Client: The target is a bacterial growth inhibitor, with this sequence: MTSITIYDAGDLVLVAFPHTVGTVATYRPALVIVDNGDSDVLLARVTTQIHQSPYDILISDWRGAGLLAPSVLRLHKLATLEKSLVRRRLGSLQRIDRSSVSEAFGRMLGNW

The starting binder is a nanobody: QVQLQESGGGLVQAGGSLRLSCAASGRTSSLEAMGWFRQAPGKEREFVTAILLGIGNTNYADSVKGRFTISRDNAKNTAYLQMNSLKPEDTAVYYCAGGASDYYRDPEFINYWGQGTQVTVSS

Predicted complex (target, then binder):
Amino acid sequence: MTSITIYDAGDLVLVAFPHTVGTVATYRPALVIVDNGDSDVLLARVTTQIHQSPYDILISDWRGAGLLAPSVLRLHKLATLEKSLVRRRLGSLQRIDRSSVSEAFGRMLGNW
Amino acid sequence: QVQLQESGGGLVQAGGSLRLSCAASGRTSSLEAMGWFRQAPGKEREFVTAILLGIGNTNYADSVKGRFTISRDNAKNTAYLQMNSLKPEDTAVYYCAGGASDYYRDPEFINYWGQGTQVTVSS
């Protein structure tokens, strides 16, 4: 019997991101934006590099989220990837950081 | 591609010290972390330490905390591992590792490996 894992919005996952050159993947944390129940998941990039663009969010409670270091959510770096590329669930964003994400998406769509 | 080159290994008596270096070259702008794993004969490769190149945060295996110190020089794309109070149990091949981050201590998730340098600690 085979089952498909369902992720919740706000989950942090470890993902094998494919490169545009070759088949070697880079393993990175990512934020689940939405899982609509099919075989794909919409993700936003997570990095430990310093970025300060308008849609970069410094995670306030990275320990509570299951991350190992201060990290940045890059909400304008979105990708839809197959769930087979998700290697494990790390944790979930805490309320304060979820609020920051919601506000940032609101600003992004306000210029639509 | 990123190339990693270790140096500084050797033979040392228990209680002694060694300093390992790992120089990164090639497309180093994609590196977020550098660190070391080690492999003793008959054992699996295990995490030793890593440093995040952007913010400088460090992470250590419990077995080396207080004895080993990792640092980096971003201008030279080089990480350093100062190993003090060495024990015979530290004898292993030490591999420089590089990739996205040190969040996951599983060698399966490391993108780039050095060729390894032998550290032997005699009693």

How does it sit on the target?

Consultant: The prediction cannot place it reliably. All structures and effects on binding here are computed rather than measured. Numbering runs sequentially along each chain, not by an antibody scheme, and each step modifies the parent, the best design so far.

Client: Would the nanobody bind better or worse after Asn57→Phe in CDR2, with Tyr103→Ile and Arg105→Asn in CDR3?

Consultant: Better, by prediction, so this becomes the parent. A defined pose appears, with Phe57 against the target's Trp62, Ala69 and Pro70, Ile103 against its Leu14 and Leu90, and Asn105 against its Leu68. Covering these nonpolar patches plausibly helps, though no single replacement can take the credit.

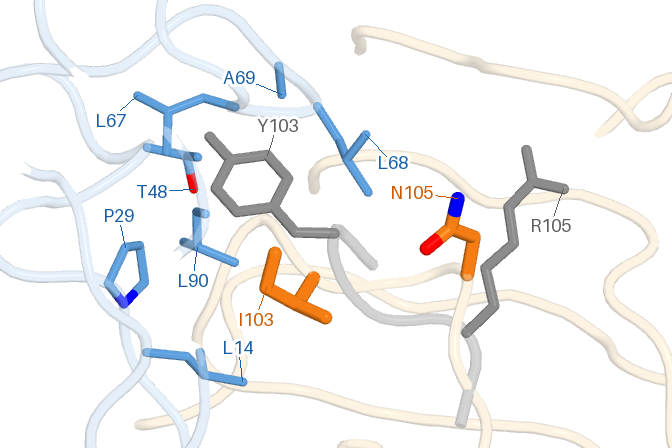
Tyr103→Ile and Arg105→Asn near target Leu14, Leu68 and Leu90, with old side chains gray, new ones orange and target residues blue. Dashes in these pictures mark polar contacts in a single prediction; the text counts only contacts that most of the models share.

Client: How would Asp102→Ser, Glu108→Val and Phe109→Trp in CDR3 change engagement with the target?

Consultant: They weaken predicted engagement, and the parent stays. Asp102 rests on target Thr48 and Leu67, Glu108 grazes the target, and Phe109 lies against its Leu14, Tyr27, Arg87 and Arg88. The variant has no dependable pose, perhaps from losing negative charge near arginines or from enlarging the ring.

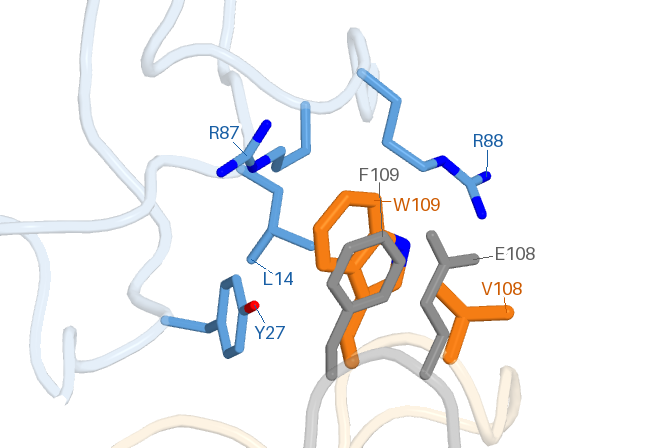
Phe109→Trp and Glu108→Val beside target Leu14, Tyr27, Arg87 and Arg88.

Client: Is Gly54→Lys in CDR2, with Tyr112→Phe in CDR3, harmful or helpful?

Consultant: Helpful in the model, and both carry forward. Lys54 only brushes target Gln49, while Phe112 gives up the tyrosine's hydrogen bond to target His19. The binder's Phe109 also loses touch with target Arg87. These contacts don't explain the gain.

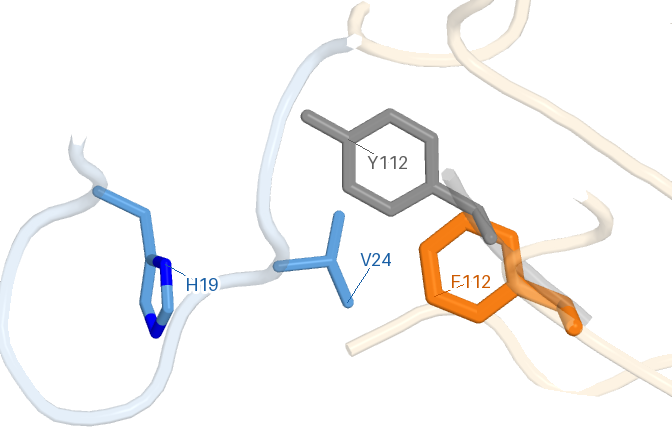
Tyr112→Phe near target His19 and Val24.

Client: Is binding better or worse with Asp106→Ser in CDR3?

Consultant: Predicted to be worse, so Asp106 stays. Its carboxylate forms a salt bridge with target Arg88, which the neutral serine hardly reaches. As the only replacement in this step, it suggests that the charge pair matters.

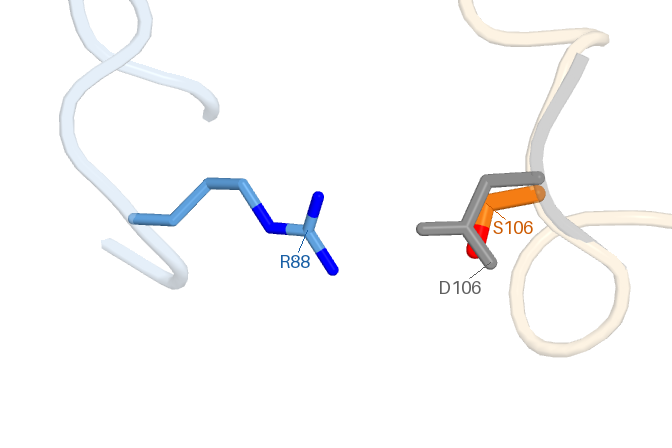
Asp106→Ser opposite target Arg88.

Client: What do Ser101→Phe and Tyr104→Glu in CDR3 do to engagement?

Consultant: They weaken it greatly in the prediction, and neither is kept. In the parent, Ser101 and Tyr104 hydrogen-bond to the target backbone at Tyr27 and Leu68 respectively, and lie against those residues. The variant cannot be placed with confidence. Phenylalanine has no hydroxyl and glutamate is a poor partner for leucine, so either could be responsible.

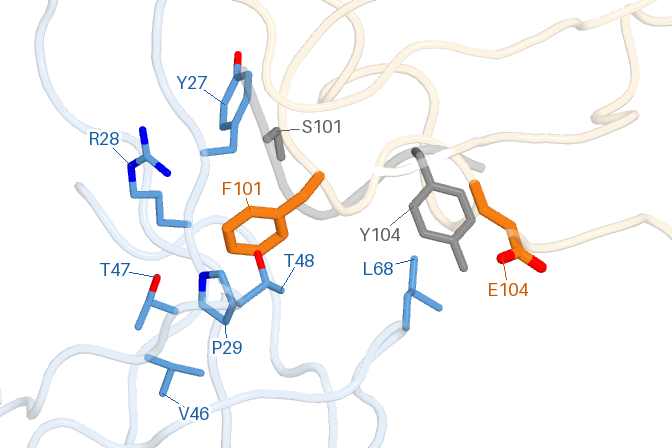
Ser101→Phe and Tyr104→Glu laid onto the parent's pose, near target Tyr27, Arg28 and Leu68.

Client: Does Ile55→Phe in CDR2, with Asp106→Gln, hurt or help?

Consultant: It hurts predicted binding badly, so the parent stands. Ile55 only skims target Thr48, whereas Asp106 pairs with target Arg88, and the variant has no settled pose. Neutralizing position 106 again is a likely cost, though the bulkier ring at 55 may contribute.

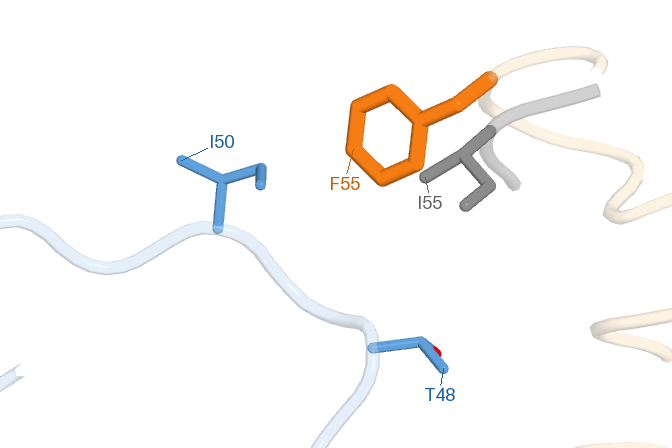
Ile55→Phe near target Thr48 and Ile50.

Client: Would it bind better or worse after Phe57→Glu and Phe109→Lys?

Consultant: Far worse, as computed, and both are dropped. Phe57 covers the target's Trp62 patch and Phe109 its Leu14 and Tyr27; without them, no reliable pose emerges. Charged groups are costly to bury on such surfaces, and target Arg88 may also repel the lysine.

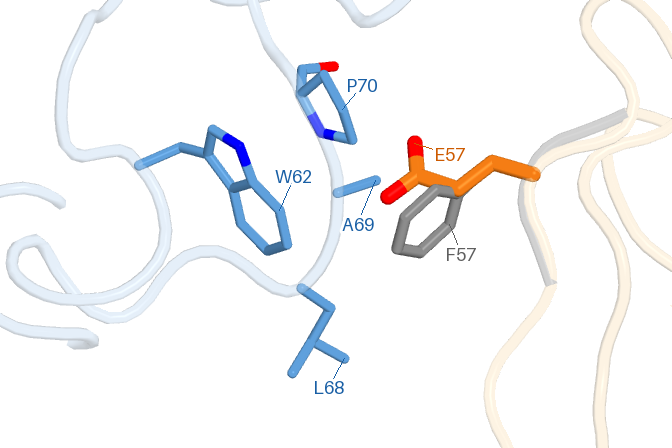
Phe57→Glu laid onto the parent's pose, by target Trp62, Ala69 and Pro70.

Client: How does Ile103→Tyr, restoring the starting residue, change engagement?

Consultant: It strengthens modelled engagement and gives a new parent. Ile103 by now touches only target Leu14, while tyrosine spans Leu14, Leu68 and Leu90. Next door, the binder's Asp102 leaves target Pro29 and gains hydrogen bonds to the side chain and backbone of target Thr48. The broad ring seems to fill this leucine patch better, so the first step may have succeeded despite its isoleucine.

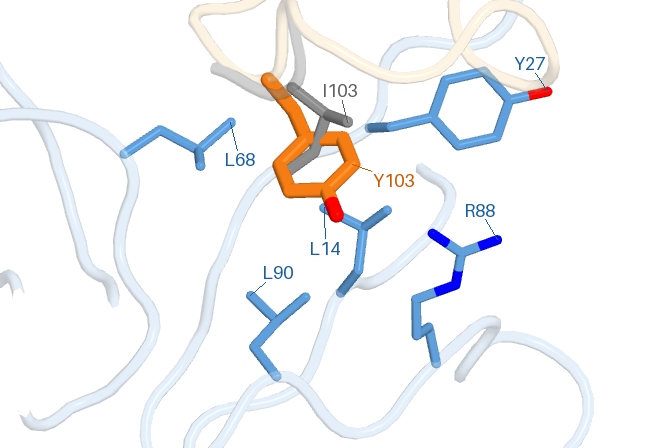
Ile103→Tyr among target Leu14, Leu68 and Leu90.

Client: Is Leu52→Gln in CDR2, with Ser101→Ile, harmful or helpful?

Consultant: Very harmful, the prediction says, so neither stays. Gln52 adds a hydrogen bond to target Thr48, where leucine simply packs. But Ile101 cannot make serine's bond to the backbone of target Tyr27, and the binder's Tyr104 and Asn105 lose their hold on target Leu68. New contacts from binder Ile55 and Asn59 apparently don't compensate.

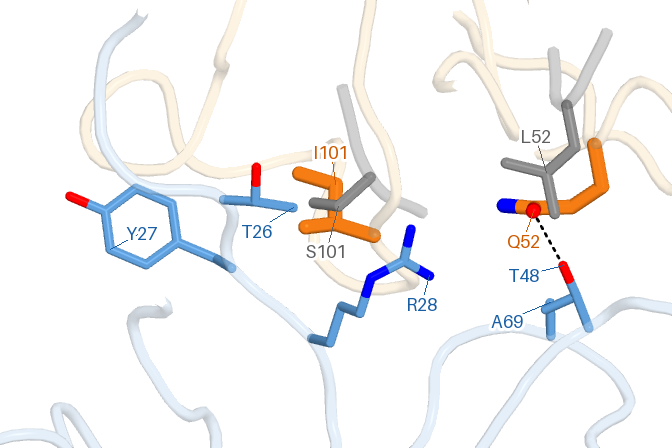
Ser101→Ile and Leu52→Gln near target Tyr27, Arg28, Thr48 and Ala69.

Client: Is binding better or worse with Leu52→His and Ser101→Glu?

Consultant: Expected to be much worse, leaving the parent in place. His52 hydrogen-bonds to target Thr48, and Glu101 gains a salt bridge with target Arg28. However, hydrogen bonds from binder Ala100, Asp102 and Tyr104 disappear. Attractive local contacts may come at the price of unseating the surrounding loop.

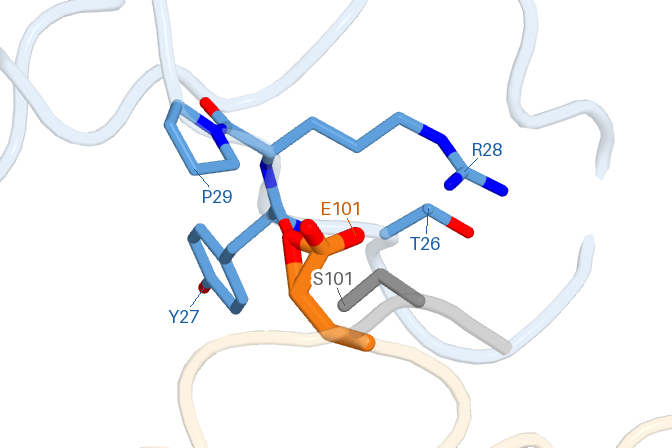
Ser101→Glu beside target Tyr27 and Arg28.

Client: How would Leu52→Phe, with Asn111→Leu and Phe112→Asp in CDR3, alter engagement?

Consultant: They weaken computed engagement sharply and are discarded. Phe52 reaches target Ala69 as well as Thr48. Leu111 trades asparagine's hydrogen bond to the backbone of target Ala25 for contact with target Tyr27, and Asp112 loses the contact Phe112 now has with target Val24. Binder Asp102 and Tyr104 lose hydrogen bonds too, so the cause could lie in several places.

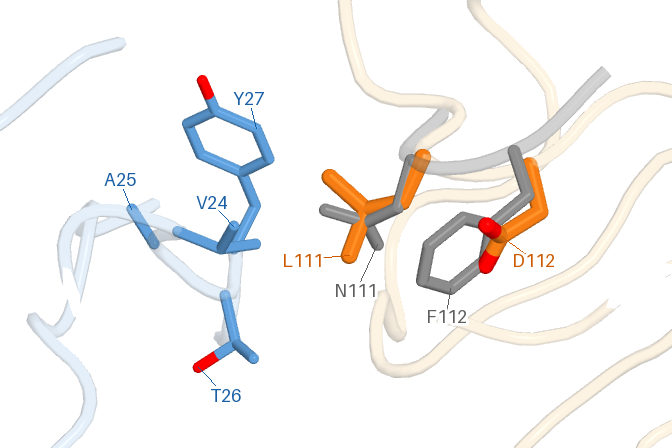
Asn111→Leu and Phe112→Asp near target Val24, Ala25 and Tyr27.

Client: Do Leu52→Asn and, in CDR3, Pro107→Lys help or harm?

Consultant: They harm predicted binding, and the parent is unchanged. Asn52 makes only glancing contact with target Thr48, and binder Ala100 and Asp102 lose their hydrogen bonds to target Arg28 and Thr48. Neither residue at 107 touches the target consistently, but proline's rigidity might support the loop.

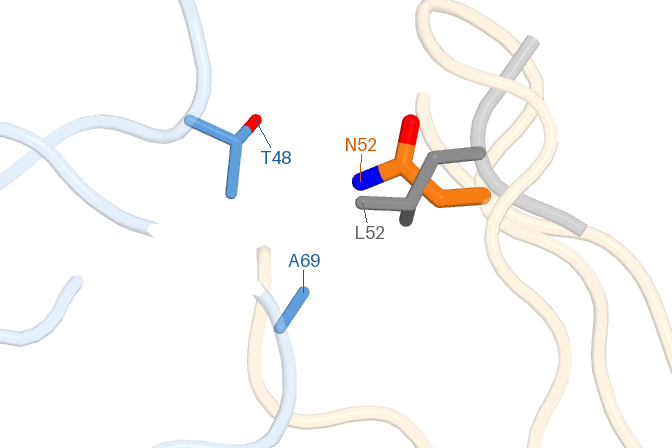
Leu52→Asn near target Thr48 and Ala69.

Client: Would it bind better or worse after Gly99→Asn and Asp106→Glu in CDR3?

Consultant: Better, in the model, and this is the new parent. Glu106 keeps the salt bridge with target Arg88, position 99 has no stable contact before or after, and binder Ser101 loses some packing against target Tyr27. The contacts offer no clear explanation; the longer acid might reach more comfortably, or replacing glycine might stiffen the loop.

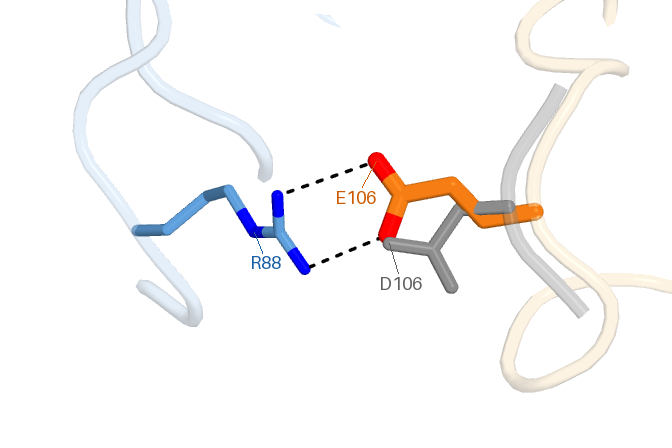
Asp106→Glu opposite target Arg88.

Client: What does Phe57→Ser alone do to engagement?

Consultant: It weakens predicted engagement, so Phe57 remains. The ring lies against target Trp62, Ala69 and Pro70, whereas serine just grazes the area and misses Trp62. A new hydrogen bond from binder Asn59 to the backbone of target Leu68 doesn't rescue it. This points to a need for nonpolar bulk at 57.

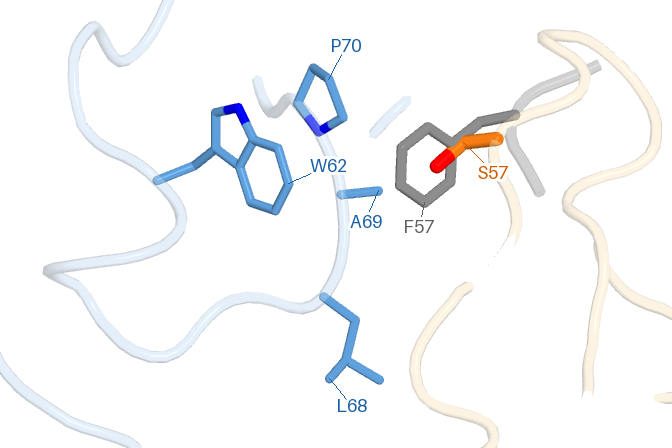
Phe57→Ser by target Trp62, Leu68, Ala69 and Pro70.

Client: Are Lys54→Ser and Phe109→Trp harmful or helpful?

Consultant: Strongly harmful, as modelled, and both are set aside. Ser54 brushes target Gln49 just as lysine does. Trp109 keeps target Leu14, Tyr27 and Arg88 but misses Arg87, which Phe109 touches again in this parent. That hardly accounts for so large a drop, although both steps containing Trp109 lose, hinting that the bigger ring fits poorly.

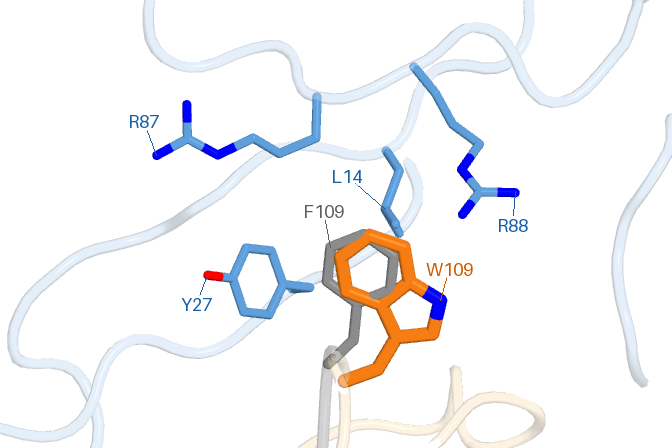
Phe109→Trp among target Leu14, Tyr27, Arg87 and Arg88.

Client: Is binding better or worse after Tyr104→Phe?

Consultant: Worse, by prediction, so tyrosine is retained. Removing just the hydroxyl eliminates the hydrogen bond to the backbone of target Leu68, and the ring then scarcely meets that residue. The hydroxyl probably holds the ring in position.

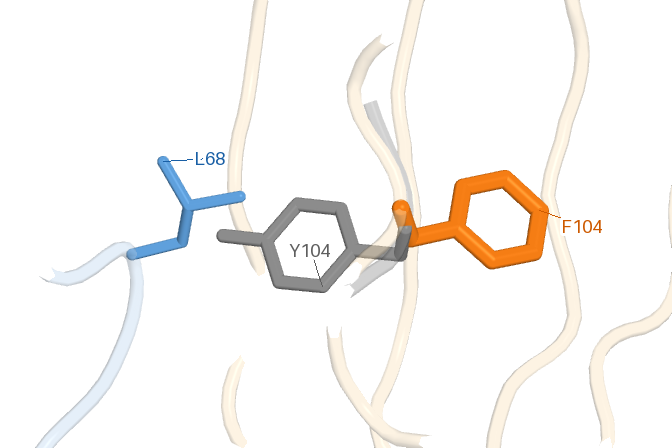
Tyr104→Phe beside target Leu68.

Client: How would Tyr104→Glu with Asn105→Gln change engagement?

Consultant: It is expected to weaken greatly, and the parent stays. Tyr104 and Asn105 both rest on target Leu68, and the variant has no trustworthy pose. This agrees with the other losses at 104, though the effect of Gln105 cannot be separated.

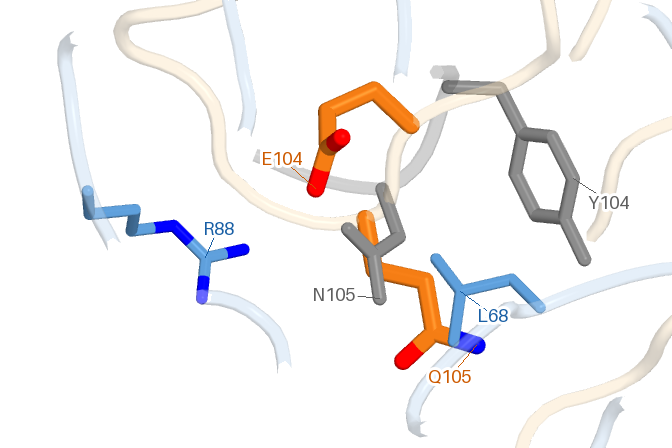
Tyr104→Glu and Asn105→Gln near target Leu68 and Arg88.

Client: Which design is best overall?

Consultant: The one carrying Gly54→Lys, Asn57→Phe, Gly99→Asn, Arg105→Asn, Asp106→Glu and Tyr112→Phe, with Tyr103 restored. It is predicted to bind far better than the start, with a confidently modelled interface. Its sequence is: QVQLQESGGGLVQAGGSLRLSCAASGRTSSLEAMGWFRQAPGKEREFVTAILLKIGFTNYADSVKGRFTISRDNAKNTAYLQMNSLKPEDTAVYYCAGNASDYYNEPEFINFWGQGTQVTVSS

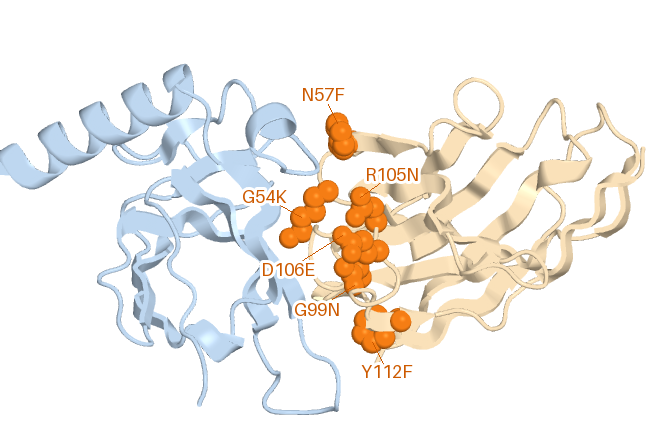
The final complex, with the target pale blue, the binder pale orange and side chains that differ from the start as orange spheres.

Client: So what does this target want from a binder?

Consultant: The predictions favor aromatic rings on its nonpolar patches: Phe57 on the target's Trp62, Ala69 and Pro70, Tyr103 across its Leu14, Leu68 and Leu90, and Phe109 by its Leu14 and Tyr27. They also favor an acid at 106 facing target Arg88. Binder Glu32, in CDR1, and Glu108 form further salt bridges with target Arg28 and Arg87, respectively.

The favored CDR3 is also held by hydrogen bonds, many to the target's backbone. These link binder Ala100 to target Arg28, the small Ser101 to Tyr27, Asp102 to Thr48, Tyr104 to Leu68 and Asn111 to Ala25. Beside them, binder Leu52 and Asn105 lie against target Thr48 and Leu68. The evidence is cleanest at 57, 103, 104 and 106, where single replacements isolate the effect.

The predictions argue against shrinking Phe57, neutralizing 106 or removing the hydroxyl of Tyr104. Less certainly, since these come in combinations, they disfavor replacing Leu52, enlarging Ser101, putting tryptophan or lysine at 109, and adding a new contact at the expense of CDR3's existing hydrogen bonds.